# Reshaping a minibinder against a TusE/DsrC/DsvC sulfur relay protein

The target was a gammaproteobacterial sulfur relay protein of the TusE/DsrC/DsvC family, possibly just one domain of it. The site was a mostly helical surface with adjoining loops, mixing nonpolar, polar and charged groups.

Target sequence: MPDITKQIRNPETSSPETLDQQHDMAGWNRETGERVAAEEGVTMTDAHWEVVDFLRRHYLEHGPASSGRELAKALDEAFSGHGGSRYLHQLFIKGPVAQGSRIGGLPVPPYTEDESFGSAM

Starting binder, 67 residues in three helices: QHLSEYERIMYKAFQNGNFEFMEMYVRFYKRMAKENAGDPKKAAKYRRIYRRLLKFYKILIAYHHHQ

Predicted starting complex, target first:
């Protein structure tokens, strides 16, 4: 995927989100989220939207996460009553952090999408 | 008066009714300035963005309330 190479090319710029990502967030609504979900094979339910809404609120409250592990921990805690990571991966098979962030119009944090470095988050 | 790219991003959020994004966008750059206090050049850059965004936010919200 060429996107990973672009992010590695300028790691300081990707710690704060890029201006293109900020434009996407500013223009985001659930209609755009539905399009991204469809492209990734996700049929959105109320449960999926709860996760996406949490990720957007988390970003708005705390800014961009420094790592996928930070978001995974926050999600596991917030959704522990539903079963945490197992529940979240049932909703987002390719990883709740990666898929939830893309559907929510948010930057995917560093160390989230590369299966070579650990679990799909 | 030229709008920076940051102000253009805020205006896009305003046009879409994303008022929560607008507020958090101001707080984001305020936080970036604090987190980079050890690098005076970065901190000054982020404070300048924060101040411009806060001013623009107030203008847009005032305009919205008069619609």
């Amino acid at each position: 995927m060429p996107d990973i190479t672009k992010q590695i090319r300028n790691p300081e710029t990707s710690s704060p989100e890029t201006l293109d990502q900020q434009h996407d967030m500013a223009g985001w609504n659930r209609e755009t989220g539905e399009r991204v979900a469809a492209e990734e094979g996700v049929t959105m339910t109320d449960a999926h939207w709860e996760v996406v809404d949490f990720l957007r609120r988390h970003y708005l409250e705390h800014g961009p996460a420094s790592s996928g592990r930070e978001l995974a921990k926050a999600l596991d805690e917030a959704f522990s009553g539903h079963g945490g990571s197992r529940y979240l991966h049932q909703l987002f098979i390719k990883g709740p952090v990666a898929q939830g962030s893309r559907i929510g119009g948010l930057p995917v944090p560093p160390y989230t999408e590369d299966e070579s470095f650990g679990s799909a988050m | 008066q030229h709008l920076s790219e940051y102000e253009r991003i805020m205006y896009k959020a305003f046009q879409n009714g994303n008022f929560e994004f607008m507020e958090m966008y101001v707080r984001f750059y305020k936080r970036m300035a604090k987190e980079n206090a050890g690098d005076p050049k970065k901190a000054a850059k982020y404070r300048r963005i924060y101040r411009r965004l806060l001013k623009f936010y107030k203008i847009l919200i005032a305009y919205h309330h008069h619609q």

Every structure and outcome here was computed rather than measured. Each variant was made from, and compared with, the current lead. Residues belong to the binder unless assigned to the target.

## Phenylalanine 28 to leucine, methionine 32 to lysine

In helix 2, Phe28 rested against target Pro16, Gly63 and Pro64, while Met32 had no stable contact. Following these substitutions, the complex showed improved predicted binding, and this variant became the current lead.

Leu28 only grazed target Gln22 and Leu60, and Lys32 brushed target Glu12. Such light contacts did not explain the gain.

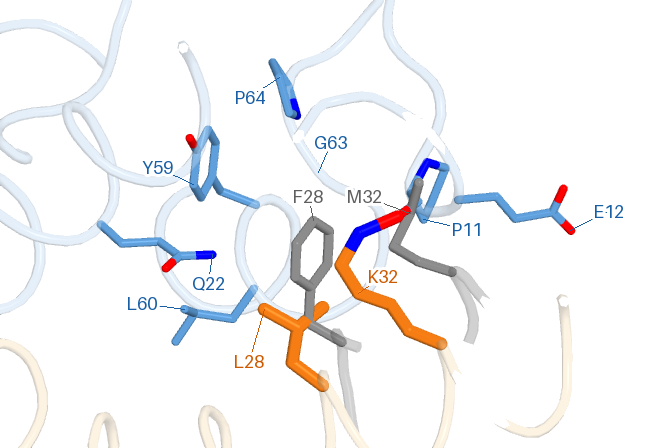
Positions 28 and 32 near target Glu12, Gln22 and Leu60, with the old phenylalanine and methionine gray, the new leucine and lysine orange, and target residues blue. Here and below, any dashes link polar atoms that lie close in one sampled model; the text follows the consensus of the predictions, so the two can differ.

## Tyrosine 6 to arginine, isoleucine 9 to phenylalanine

In helix 1, Tyr6 lay against target Leu19, and Ile9 against target Gln22 and His23. In this variant, the modelled interaction was greatly weakened.

No reliable binding arrangement emerged. A charge beside leucine, a bulkier side chain at position 9, or both may have disturbed the packing.

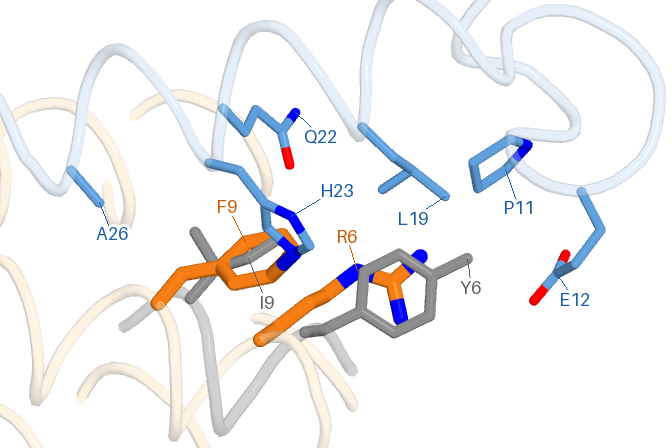
Tyrosine 6 to arginine and isoleucine 9 to phenylalanine near target Leu19, Gln22 and His23.

## Isoleucine 9 to serine, leucine 28 to histidine

Ile9 sat against target Gln22 and His23, while Leu28 skimmed target Gln22 and Leu60. The pair seemed to diminish predicted affinity sharply.

The binder could not be placed with confidence. Both substitutions traded hydrocarbon for polar groups, which probably made burial less favorable.

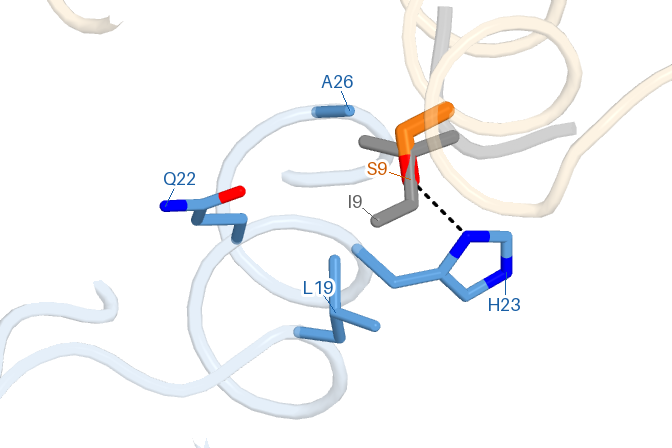
Isoleucine 9 to serine near target Leu19, Gln22 and His23.

## Lysine 30 to alanine, arginine 31 to lysine

In helix 2, Lys30 had no lasting contact. Arg31 hydrogen-bonded to the backbone of target Leu60 and Glu61 and formed a salt bridge with the latter. Following the substitutions, computed binding was essentially unchanged, and the current lead stayed.

The binder shifted, and neither new residue held a contact, suggesting that the arginine's bonds were dispensable.

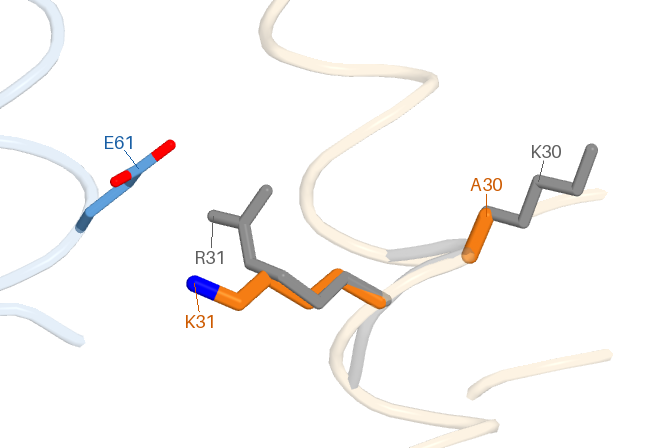
Arginine 31 to lysine and lysine 30 to alanine near target Glu61, with the earlier binder overlaid on the new pose.

## Isoleucine 9 to threonine, leucine 28 to tyrosine

Ile9 contacted target Gln22 and His23, and Leu28 lightly met target Gln22 and Leu60. In this variant, the predicted interaction was much weaker.

No dependable pose was found. Threonine kept isoleucine's branching but was smaller and more polar, so shape alone may have been insufficient, although the bulky tyrosine could equally have been responsible.

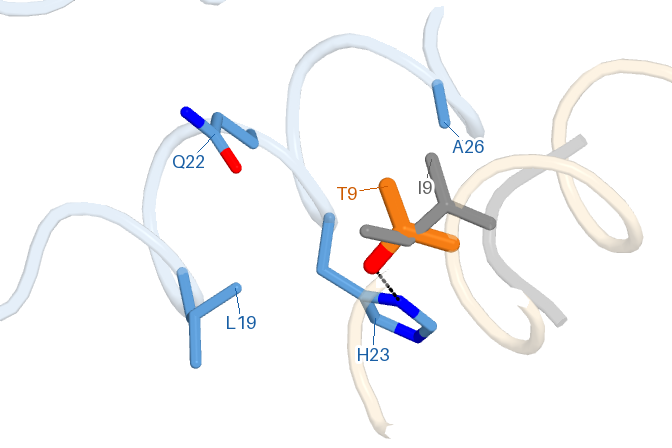
Isoleucine 9 to threonine near target Leu19, Gln22 and His23.

## Isoleucine 9 to lysine, lysine 12 to leucine, glutamate 20 to leucine, glutamate 35 to lysine

Beside Ile9's contact with target Gln22 and His23, Lys12 hydrogen-bonded to that histidine and lay over target Ala26 and Gly27. In helix 2, Glu20 grazed target Arg57, and Glu35 was free. Together, the substitutions appeared to cut modelled affinity severely.

The complex had no trustworthy geometry. Adding charge at a packing position while removing a hydrogen-bond donor nearby was one plausible cause.

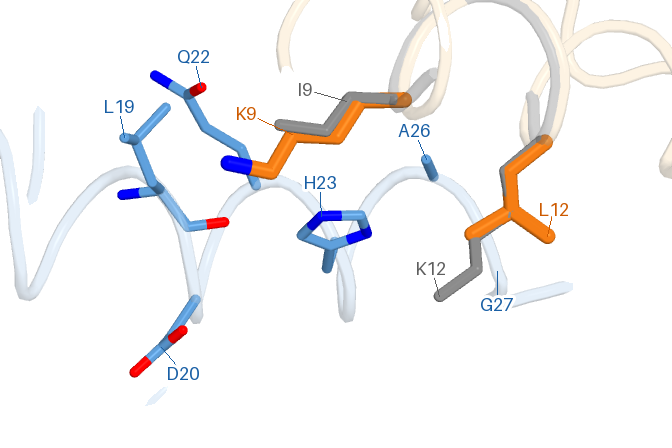
Isoleucine 9 to lysine and lysine 12 to leucine, overlaid on the earlier pose near target Gln22, His23 and Ala26.

## Tyrosine 25 to leucine, arginine 31 to lysine, lysine 41 to arginine, lysine 45 to glutamate

Tyr25, in helix 2, packed against and hydrogen-bonded to target Gln22. Arg31 bound target Glu61 and nearby backbone, while Lys41 and Lys45 in helix 3 had no steady partners. Following these substitutions, predicted binding improved, and all four passed into the current lead.

Leu25 still met target Gln22, Lys31 kept the salt bridge, Arg41 brushed target Glu12, and Glu45 settled against target Thr13. Phe21 gained packing with target Gln22, and Leu28 with target Leu60, though Lys12 lost a hydrogen bond to target His23. The smaller leucine may have let helix 2 sit closer, but no substitution could be credited alone.

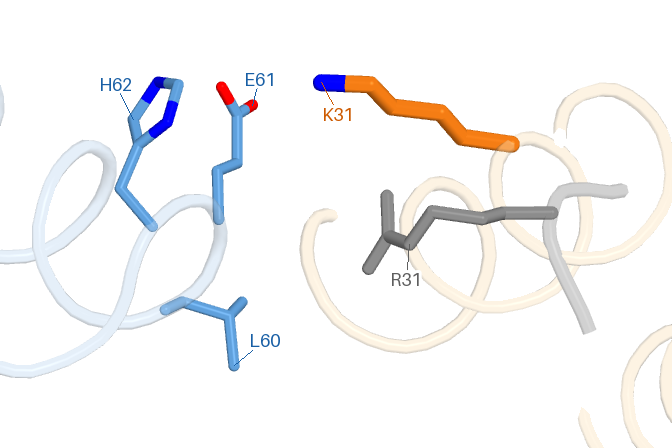
Arginine 31 to lysine near target Leu60, Glu61 and His62.

## Tyrosine 6 to isoleucine, isoleucine 9 to phenylalanine

Tyr6 touched target Pro11 and Leu19, and Ile9 spanned target Leu19, Gln22 and His23. In this variant, the computed interaction was weakened.

The binder moved, with Ile6 keeping only target Leu19 and Phe9 losing it. Despite new contacts from His2 and Tyr46, Ala13 left target Ala26, and Lys12 lost its bond to the backbone of target His23. The ring may have displaced helix 1.

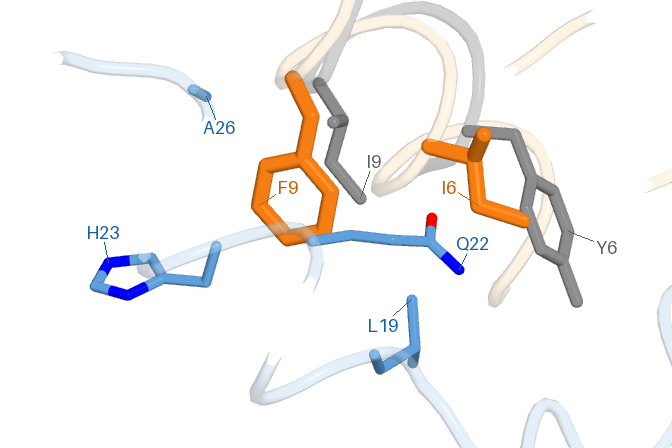
Tyrosine 6 to isoleucine and isoleucine 9 to phenylalanine near target Leu19, Gln22 and His23, with the earlier binder overlaid on the new pose.

## Leucine 28 to glutamine, tyrosine 29 to arginine

Leu28 now leaned on target Leu60 and Glu61, and its neighbor Tyr29 hydrogen-bonded to target Gln22. The pair seemed to lower predicted affinity greatly.

In a shifted pose, both new residues only skimmed the target, and Leu25 came off target Gln22. These flexible, polar side chains probably seated helix 2 less well.

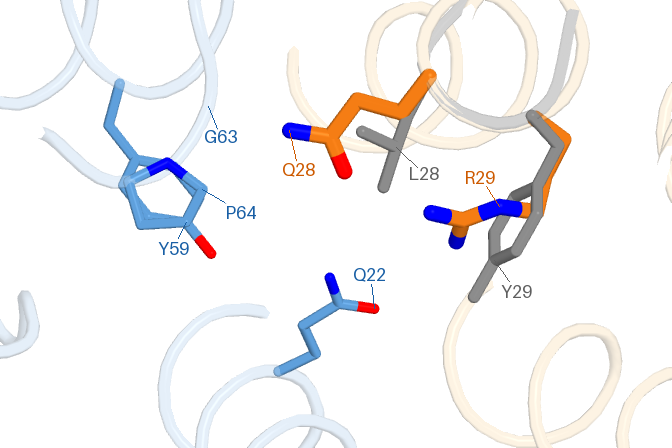
Leucine 28 to glutamine and tyrosine 29 to arginine near target Gln22 and Tyr59, with the earlier binder overlaid on the new pose.

## Alanine 13 to glycine, phenylalanine 21 to leucine

Ala13, in helix 1, met target Ala26. Phe21, in helix 2, covered target Gln22, Met25, Ala26 and Leu60. Following the substitutions, the complex showed impaired binding in the model.

The binder shifted, Gly13 hardly reached target Ala26, and Leu21 retained only target Met25 and Ala26. A new hydrogen bond from Asn16 to target Asn29 apparently could not offset the reduced packing.

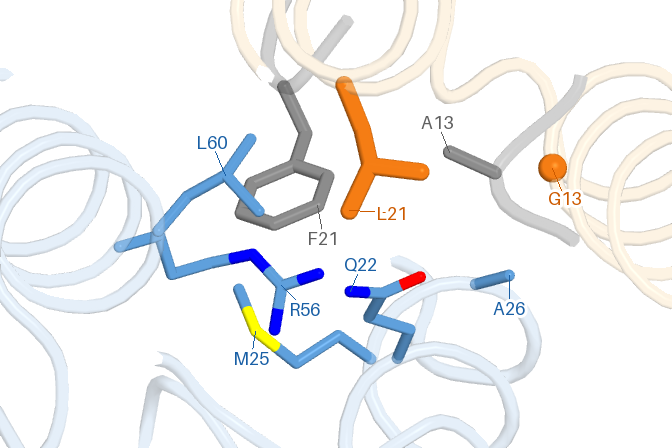
Alanine 13 to glycine and phenylalanine 21 to leucine near target Met25, Ala26 and Leu60.

## Arginine 8 to proline, methionine 24 to leucine, leucine 25 to methionine, lysine 42 to alanine

Arg8 had no steady contact, Met24 lay against target Arg57, Leu25 met target Gln22, and Lys42 grazed target Glu12 and Thr13. In this variant, the predicted interaction was drastically weakened.

No convincing complex formed. Proline lacks the backbone hydrogen a helix needs and may have disrupted helix 1, though the other substitutions could have contributed.

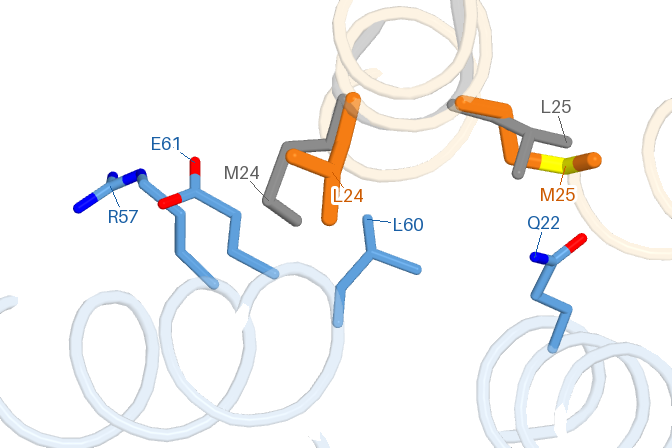
Methionine 24 to leucine and leucine 25 to methionine, overlaid on the earlier pose near target Gln22 and Arg57.

## Alanine 13 to threonine, asparagine 18 to leucine, glutamate 20 to serine, glutamate 45 to asparagine

Ala13 touched target Ala26, and the loop residue Asn18 hydrogen-bonded to the backbone of target Met25 and Trp28. Glu20 sat near the like-charged target Asp53, and Glu45 against target Thr13. The set appeared to reduce computed affinity steeply.

The binder's placement became uncertain. Leucine's side chain could not replace asparagine's hydrogen bonds, and threonine may have crowded position 13.

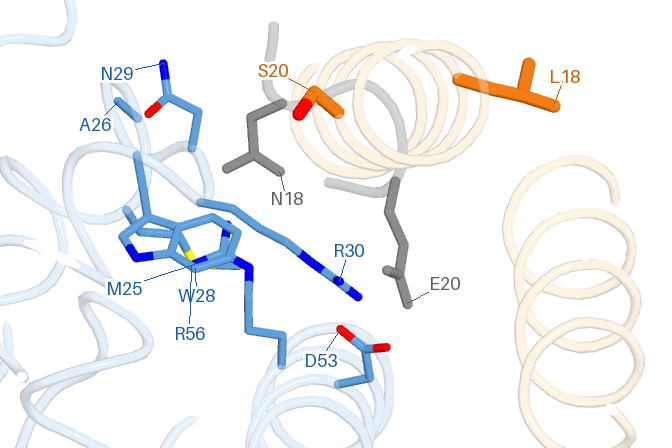
Asparagine 18 to leucine and glutamate 20 to serine near target Met25, Trp28 and Asp53.

## Arginine 8 to alanine, phenylalanine 21 to histidine

Arg8 had no lasting partner, whereas Phe21 contacted target Gln22, Met25, Ala26 and Leu60. Following the substitutions, predicted binding was far poorer.

No reliable pose remained. Since alanine suits helices, the likelier cause was histidine's smaller, polar ring on a largely nonpolar patch.

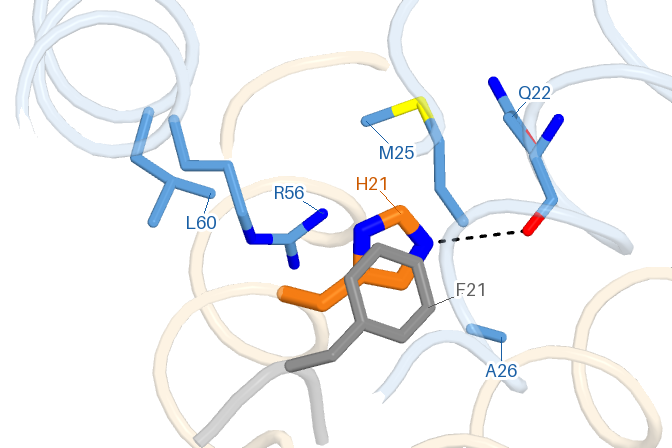
Phenylalanine 21 to histidine near target Gln22, Met25, Ala26 and Leu60.

## Glutamate 5 to lysine, tyrosine 46 to arginine

Glu5, in helix 1, touched target Ile8 and Leu19 and hydrogen-bonded to target His23. Tyr46, in helix 3, lay on target Thr13 and bonded to its backbone. In this variant, the modelled interaction was weakened.

Lys5 kept only target Leu19, and Arg46 formed a salt bridge with target Glu12. Lys12 and Asn18 also lost bonds to the target backbone, so the new charge pair probably did not repay the losses.

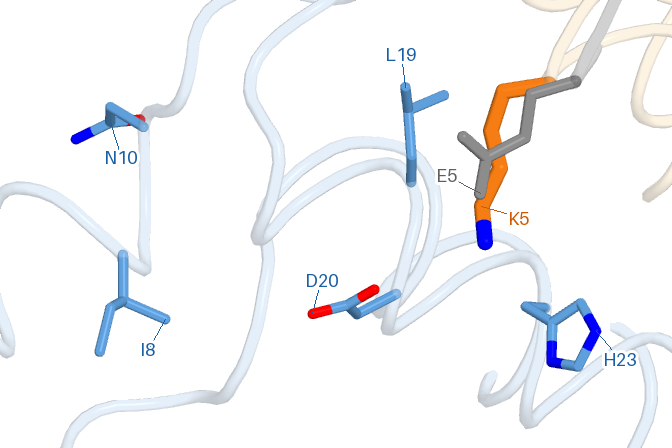
Glutamate 5 to lysine near target Ile8, Leu19 and His23.

## Methionine 10 to leucine, lysine 55 to alanine

Neither Met10 in helix 1 nor Lys55 in helix 3 steadily touched the target. The pair seemed to enhance predicted affinity, and the variant became the current lead.

The new residues made no stable contact either. Tyr29 gained a hydrogen bond to target Ser14, while Asn18 lost one to target Met25. The contacts offered no clear explanation, though both replacements favor helices and may have steadied the fold.

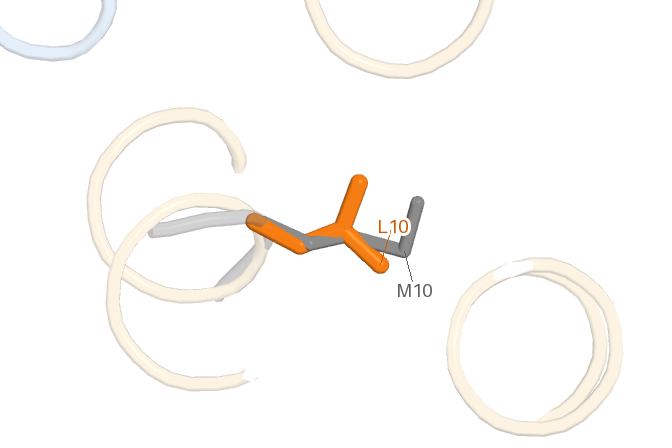
Methionine 10 to leucine, with no target residue close enough to draw.

## Alanine 13 to valine, phenylalanine 21 to methionine

Ala13 and Phe21 both met target Ala26, with the ring also reaching target Gln22, Met25 and Leu60. Following the substitutions, computed binding was heavily impaired.

The binder shifted, and although Val13 still touched target Ala26, Met21 kept only target Met25. Ile9 left target Leu19, and Lys12 and Tyr29 lost hydrogen bonds. Extra bulk at position 13, loss of the broad ring, or both probably upset the fit.

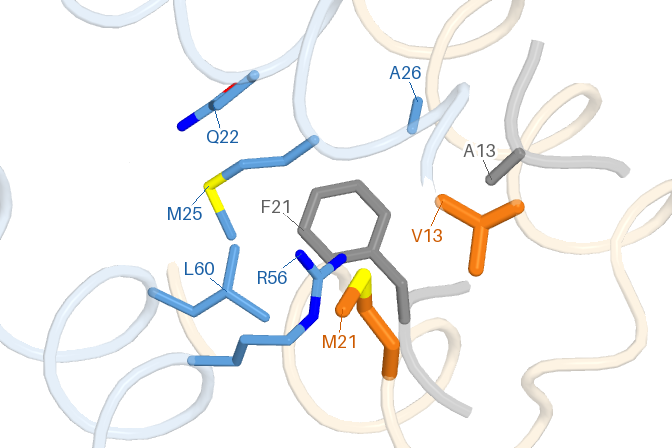
Alanine 13 to valine and phenylalanine 21 to methionine near target Met25, Ala26 and Leu60.

## The final design and what the target favored

The best design carried Leu10, Leu25, Leu28, Lys31, Lys32, Arg41, Glu45 and Ala55. Its interface was modelled with confidence, and its predicted binding was far better than the starting binder's.

Final sequence: QHLSEYERILYKAFQNGNFEFMEMLVRLYKKKAKENAGDPRKAAEYRRIYRRLLAFYKILIAYHHHQ

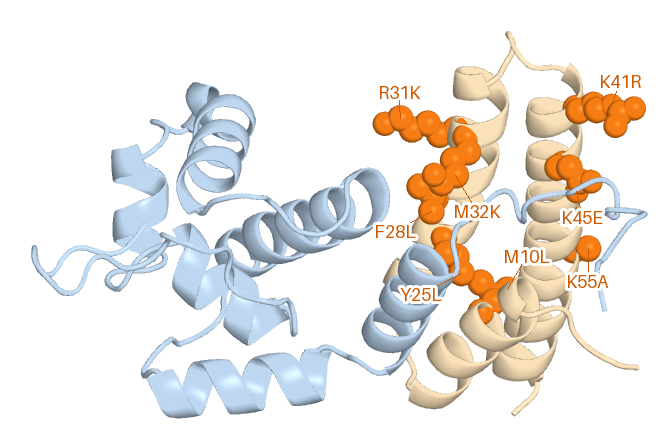
The final complex, with the target pale blue, the binder pale orange and substituted side chains as orange spheres.

Substitutions always came in groups, so individual preferences remained inferences. The predictions favored a closely fitted nonpolar center: Ile9 against target Leu19, Gln22 and His23, small Ala13 against target Ala26, and aromatic Phe21 across target Gln22, Met25, Ala26 and Leu60. Medium-sized Leu25 and Leu28 suited target Gln22 and Leu60, respectively, with Tyr6 and Met24 extending the packing.

Around that center, they favored hydrogen bonds from Lys12, Asn16 and Asn18 to the target backbone, from Tyr29 to target Ser14 and Gln22, and from Tyr46 to target Thr13. Salt bridges joined Glu20 to target Arg30 and Lys31 to target Glu61, though the latter looked optional. The predictions argued against polar or charged residues at positions 9, 21 and 28, size changes at 9 and 13, proline in helix 1, and trading well-fitted contacts for a peripheral salt bridge.